# Side-chain substitutions in a minibinder against SurE

The site on the 5'-nucleotidase SurE from Eubacteriales posed a problem of mixed chemistry. Its strands, loops and adjoining helix placed nonpolar side chains and backbone groups next to acidic residues and an arginine. A binder had to cover the greasy patches while leaving the polar groups with partners or access to water.

Target sequence: MNILVTNDDGIRAAGIRALVQALSGAADVFVCAPDSQRSGKSHSLSITESVSVMPARMPGAASAFETTGSPADCVKLGLQLAEEAGMPIDMVYAGINLGGNIGCDTHYSGTVGAAMEGAFFGLPSVAVSVESMNGSHDIRHFGMACELALRALEEAPKLPPGTILNINTPDIPREELQGVRLTRLGHRYYNDTFRRQPDGSYRLGGSPHRVKEDDPEGLDVTAVRSGWASVTPIHYDYTDYSSFDIVRDWVSGDRDPE

Starting binder, 83 residues: RRFRYYDDDKNYKMSEKLIKVFKAFLKNTFESQGFEGAKLVDDLSREEAQEFFNLLFDVVEEKGRYLTAEEFVEEFEKFLRER

Structure prediction before any mutation:
Amino acid sequence: MNILVTNDDGIRAAGIRALVQALSGAADVFVCAPDSQRSGKSHSLSITESVSVMPARMPGAASAFETTGSPADCVKLGLQLAEEAGMPIDMVYAGINLGGNIGCDTHYSGTVGAAMEGAFFGLPSVAVSVESMNGSHDIRHFGMACELALRALEEAPKLPPGTILNINTPDIPREELQGVRLTRLGHRYYNDTFRRQPDGSYRLGGSPHRVKEDDPEGLDVTAVRSGWASVTPIHYDYTDYSSFDIVRDWVSGDRDPE
Amino acid sequence: RRFRYYDDDKNYKMSEKLIKVFKAFLKNTFESQGFEGAKLVDDLSREEAQEFFNLLFDVVEEKGRYLTAEEFVEEFEKFLRER
């Protein structure tokens, strides 16, 4: 099984190293990741600019390349490089991100965006992130994320085309984890507003909403903040089929009156 | 811009899969430049592929930037002359 691994944090980040080590015993891992000189933004592509590609050393990987492109560019390039070598990719992983990608953050995530790019190619795809529980980017606990990434090797291919697994684990010791939950994306997870600074500039500020004591909706935000690993299947089809009846009445009933 | 590769990485031994991907990458890069010597990539021994792989990191570190496709060709031509 040939697996493409990329990330948002760059090829030298701790999370991708942990992911490659975790998967290398079970699969052939092909890395293509940003050099960290270009910031990824959501599911962005380098449309008007060329990207540079350079071989890289990554212990545990069957091959590794770094690029000046976005995480999504890395998926496109990595799939192409492996195909041209006669070793087509079977699955795409993005991670492990140093920081969670839950709720509305998924729409801004280069990690989720890279996994979605894999899904655009019709491949089983997995995004893996570890959420800081104290606001620090010093993520230390990759164990459950790695375990779930390994399980996803068998489980993600069972999903319909166009659906990815979005895995988030809290940055806490393994023995403090409550367990693993199937979740949906949270709502209004952050309340960010621009705050005027003393120098007249504006800084985006806000904090997470408090964790609810009761979570009947099974939200990823609540699960992770409460010490659960969160697994959420998400898909790229933005069509809201539940709204068709409302829109259909307008479109069909609003035809030219005589 | 800093491109640092640790000396311990020079003991990094390419797998057969890495050699295959590396050779495919080189051939495609060279063909994009119209370099007729692109097919000579297939003739590299394991030892020569390893040596050229390691050489590229030294070249990138010295230049302080990534290589262009033309520069990959130039380094390969130089490598062939000196082997």

All structures and outcomes here were computed by a predictive model, and none was measured. Each mutant was built from and compared with the current lead, the best design up to that point.

## 1. F57L

Given F57L, the model expected greatly diminished binding. In the starting design, binder F57 in helix 3 lay against target P55, A56 and R57. The mutant could not be placed with confidence, so the leucine's contacts were unknown. Leucine is hydrophobic but lacks a broad, flat ring, which may have been needed to cover this stretch of the target.

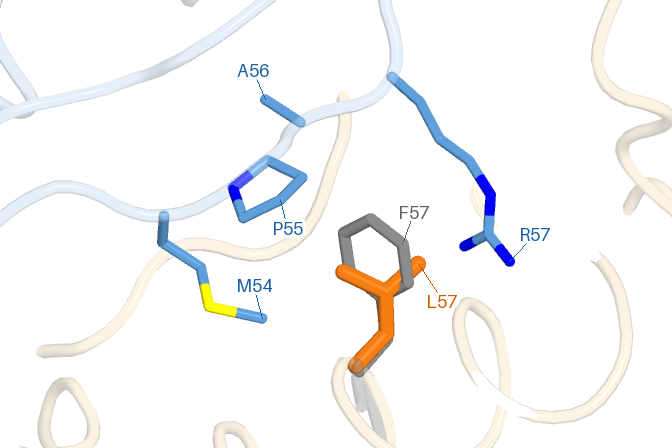
Binder F57L near target M54, P55, A56 and R57, with the old side chain in gray, the new one in orange and target residues in blue. Throughout, dashed lines are the polar contacts of just the one model drawn; the description keeps to bonds found in a majority of the models.

## 2. V21L and F57M

In the V21L/F57M mutant, the predicted interaction was severely weakened. Binder V21 in helix 1 had nestled among target F30, S63, F65 and A85, and no reliable arrangement emerged after the change. Leucine might have crowded that spot, while flexible methionine again removed the ring at binder position 57. Either could have been responsible.

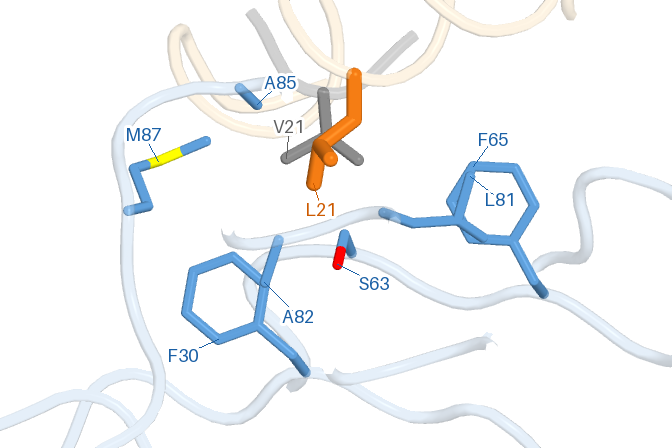
Binder V21L with target F30, S63, F65 and A85 among the surrounding residues.

## 3. V21I and L56G

The V21I/L56G mutant's modelled engagement with the target faded sharply. Its position on the target was uncertain. Isoleucine added a carbon to the already well-surrounded binder V21. Binder L56 had only grazed target M54, but glycine tends to destabilize helices and could have loosened helix 3. The two effects could not be separated.

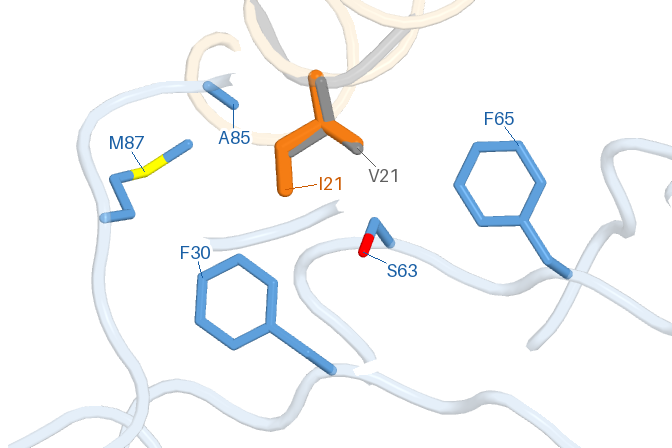
Binder V21I, with the mutant laid onto the earlier design's pose, beside target F30, S63, F65, A85 and M87.

## 4. N28L and F57L

For the N28L/F57L mutant, predicted affinity fell far below that of the current lead. No dependable complex was obtained. Binder N28 in helix 1 had hydrogen-bonded to target E84, which a leucine side chain cannot do. Since F57L had been very damaging alone, the result said little about N28L.

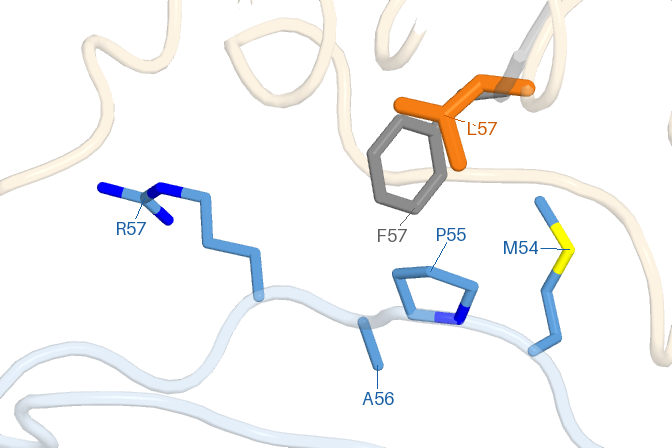
The binder's F57L substitution beside target M54, P55, A56 and R57.

## 5. D9I and S15A

Given D9I and S15A, both in the binder's opening loop, much poorer binding was expected. Binder D9 had rested against target R57, forming a salt bridge and a backbone hydrogen bond, while binder S15 had just brushed target A62. The substitutions removed a charge and a hydroxyl. Either loss might have unsettled the loop, but the model offered no trustworthy placement to check.

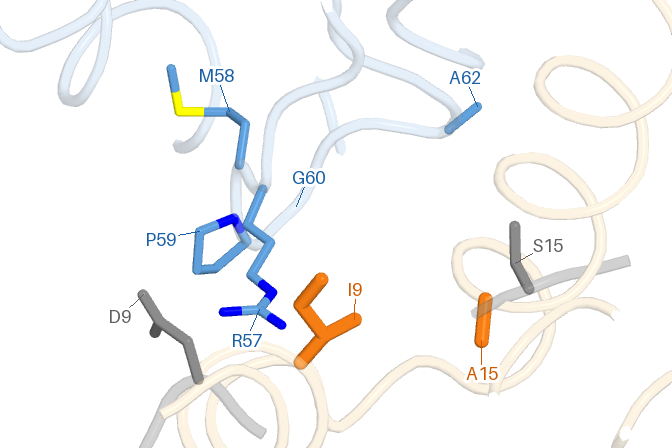
Binder D9I and S15A, with the mutant laid onto the earlier design's pose, near target R57, M58, P59 and A62.

## 6. Y66N

In the Y66N mutant, the computed interaction was much weaker. Binder Y66, in the loop before helix 4, had hydrogen-bonded to target D35 and E66 and packed against them and against target S52, M54 and T68. Asparagine kept contact with M54 and formed a hydrogen bond to S52, but lost the rest. It was apparently too short to reach the acids and too small to replace the ring.

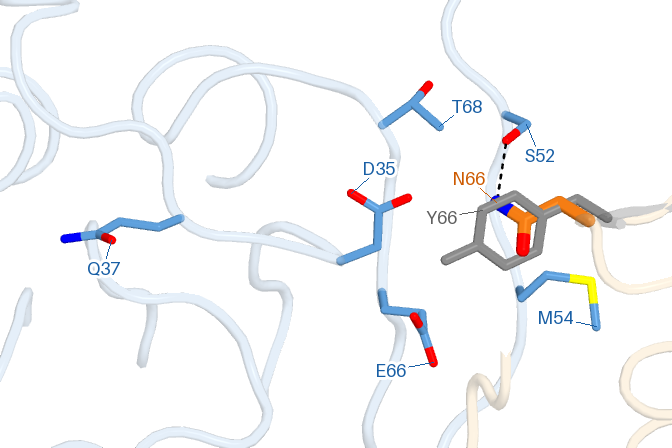
Binder Y66N among target D35, S52, M54, E66 and T68.

## 7. Y66Q

The Y66Q mutant's predicted engagement also dropped steeply. Glutamine is longer than asparagine and can donate hydrogen bonds, yet the model could not settle on a binding position. Together, the two amides suggested that polarity was not enough here. Tyrosine probably suited the site by combining a wide packing surface with a hydroxyl at its tip.

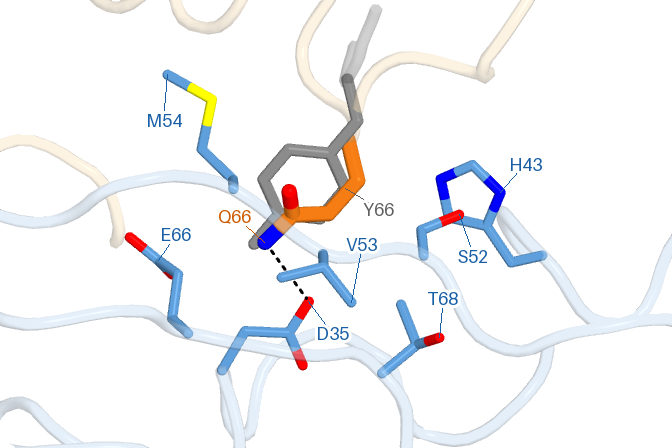
Binder Y66Q near target D35, S52, M54, E66 and T68.

## 8. K17S and F72L

For the K17S/F72L mutant, modelled affinity fell heavily. Binder K17 in helix 1 had formed a salt bridge with target D28 and lain along target A62 and M87. Binder F72 in helix 4 had touched target M54. Both side chains became smaller, but with no credible complex, this mutant could not show which change mattered.

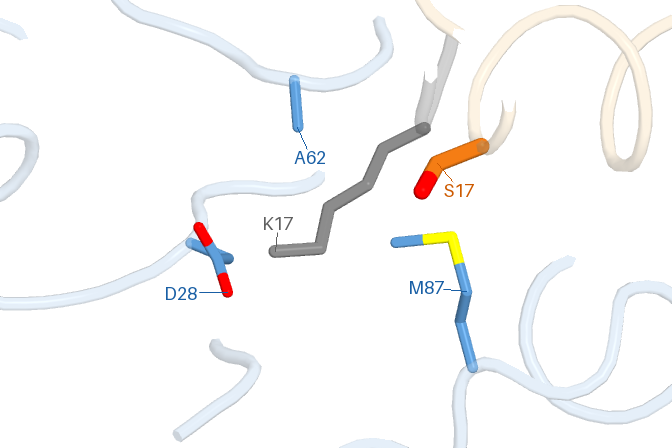
Binder K17S beside target D28, A62 and M87.

## 9. A24L and F57Y

Given A24L and F57Y, the model expected far weaker binding. Binder A24 in helix 1 had sat against target A85, and the mutant's own contacts could not be established. Leucine might have been too long there. Alternatively, tyrosine's hydroxyl might have fitted poorly at binder position 57, even though the ring was retained.

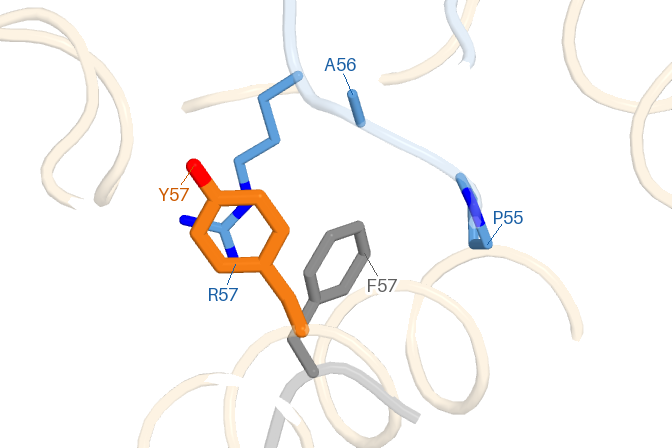
Binder F57Y beside target P55, A56 and R57.

## 10. K17S

In the K17S mutant, the predicted interaction was greatly weakened. Serine still touched target A62 but lost the salt bridge to target D28 and the packing on target M87. Binder K20 also left M87, and a new contact between binder Y5 and target R12 did not compensate. Lysine's charge and long hydrocarbon stem probably both mattered. This substitution could account for the result of mutant 8, leaving the effect of F72L unknown.

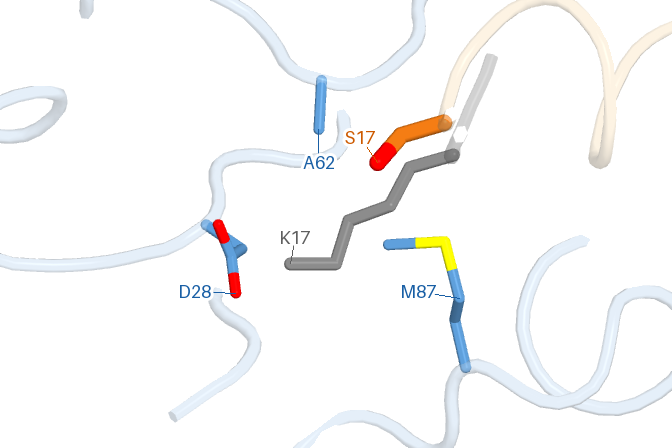
The single binder substitution K17S near target D28, A62 and M87.

## 11. A24V

The A24V mutant's predicted engagement intensified greatly. Alanine had touched only target A85, whereas valine also packed against target E84. Nearby, binder K17 gained contact with target F30, and binder V21 exchanged target S63 for L81. Binder Y5 also reached target E66.

Valine's compact branch seemed to fill spare room against the target helix and seat helix 1 more closely. Whether leucine had exceeded that room in mutant 9 remained open, because F57Y had accompanied it. A24V was carried forward in the current lead.

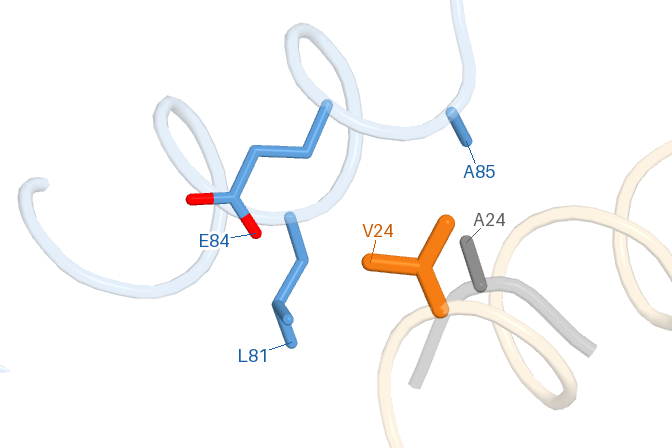
Binder A24V against target L81, E84 and A85.

## 12. D9E

For the D9E mutant, predicted affinity stayed about level with the current lead. In that lead, binder D9 made only glancing contact with target R57, and glutamate did the same. Binder Y5 lost its contact with target E66 at no evident cost. Exchanging acids seemed to matter little at this now peripheral position, and D9E was not kept.

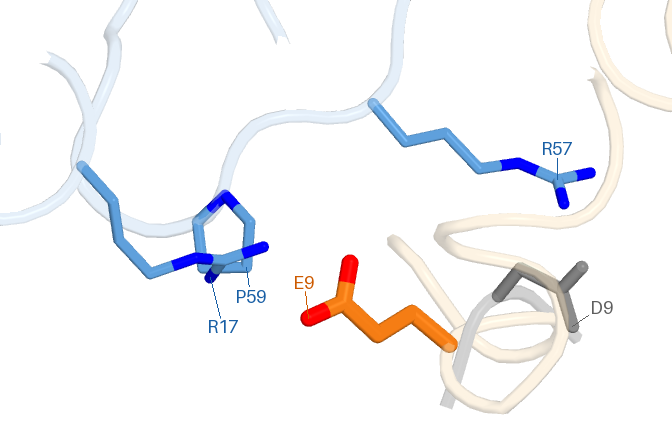
Binder D9E near target R17, R57 and P59.

## 13. S15K and K20E

Given S15K and K20E, sharply diminished binding was expected. In the current lead, binder S15 hydrogen-bonded to the backbone of target A62, and binder K20 in helix 1 leaned on target M87. The mutant had no reliable placement. A bulky lysine could have disrupted the short hydrogen bond, or glutamate could have been unwelcome near the target's acidic residues.

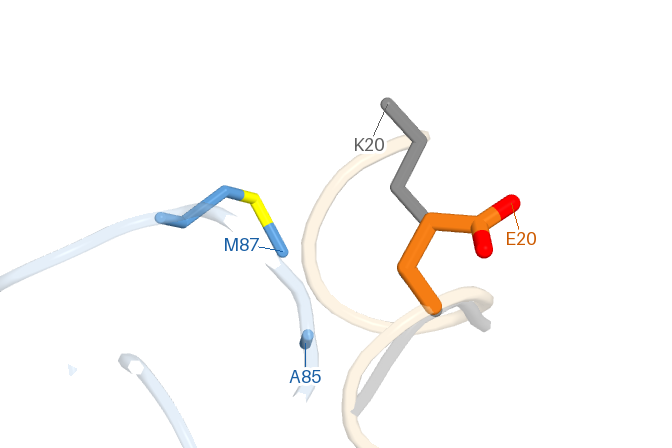
Binder K20E beside target A85 and M87.

## 14. D9E and F57L

In the D9E/F57L mutant, the modelled interaction was far weaker. Binder F57 had spanned target M54, P55, A56 and R57, but leucine touched only R57. New contacts appeared, including binder E9 with target P59, binder F53 with target A56, and hydrogen bonds from binder R2 and K17 to target R12 and N2, respectively. They did not make up the difference. Because D9E alone had been about neutral, the lost ring coverage was the likely cause, consistent with mutant 1.

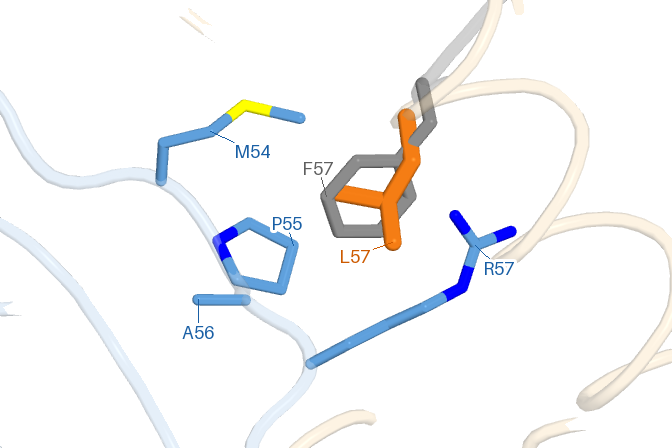
Binder F57L, from the D9E/F57L mutant, near target M54, P55, A56 and R57.

## 15. R4Y and F72Y

The R4Y/F72Y mutant's predicted engagement strengthened. At binder position 72, packing on target M54 gave way to a hydrogen bond with the backbone of target V53. Binder position 4, in the opening loop, barely reached target R12 before or after, and binder Y5 lost contact with target E66.

The new hydroxyl may have satisfied an exposed backbone group on the target strand. Removing a positive charge near target R12 could also have helped, and neither substitution was tested alone. Both were carried forward.

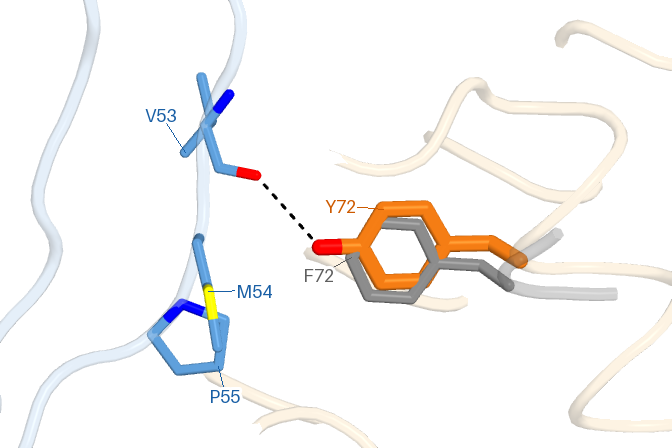
Binder F72Y beside target V53, M54 and P55.

## The final design and what the site favored

The best design carried R4Y, A24V and F72Y. Its interface was modelled with confidence, and its predicted binding was far stronger than that of the start.

Final binder: RRFYYYDDDKNYKMSEKLIKVFKVFLKNTFESQGFEGAKLVDDLSREEAQEFFNLLFDVVEEKGRYLTAEEYVEEFEKFLRER

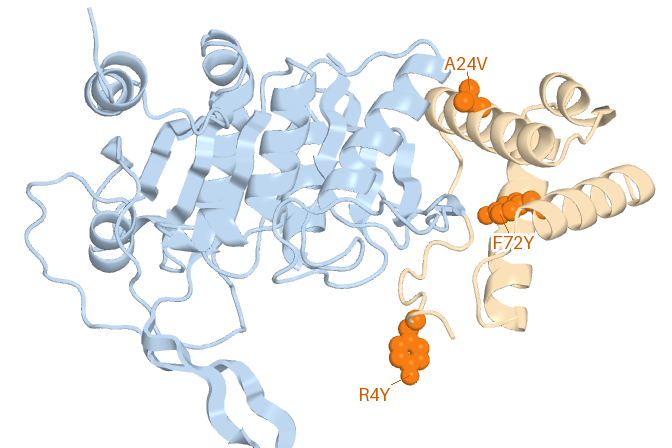
The final complex, with the target in pale blue, the binder in pale orange and side chains that differ from the start as orange spheres.

Along binder helix 1, the predictions favored a long, positive side chain at position 17, facing target D28, and compact valine at 24, against target E84 and A85. Binder V21, F22 and F25 supplied nonpolar packing, while binder S15 and the L18 backbone hydrogen-bonded to target A62. These were retained throughout the leads, but their individual contributions were not isolated.

Elsewhere, the predictions favored phenylalanine at binder position 57, covering target M54 through R57, and tyrosine at 66, reaching target D35 and E66. Tyrosine at binder position 72, bonded to the target V53 backbone, was favored in combination with R4Y. Binder position 9 tolerated either acid.

The clearest changes to avoid were shortening binder K17 to serine, replacing F57 with leucine and replacing Y66 with an amide. Larger residues at binder position 21 and a charge reversal at 20 were disfavored only in pairs, so the case against them was less certain.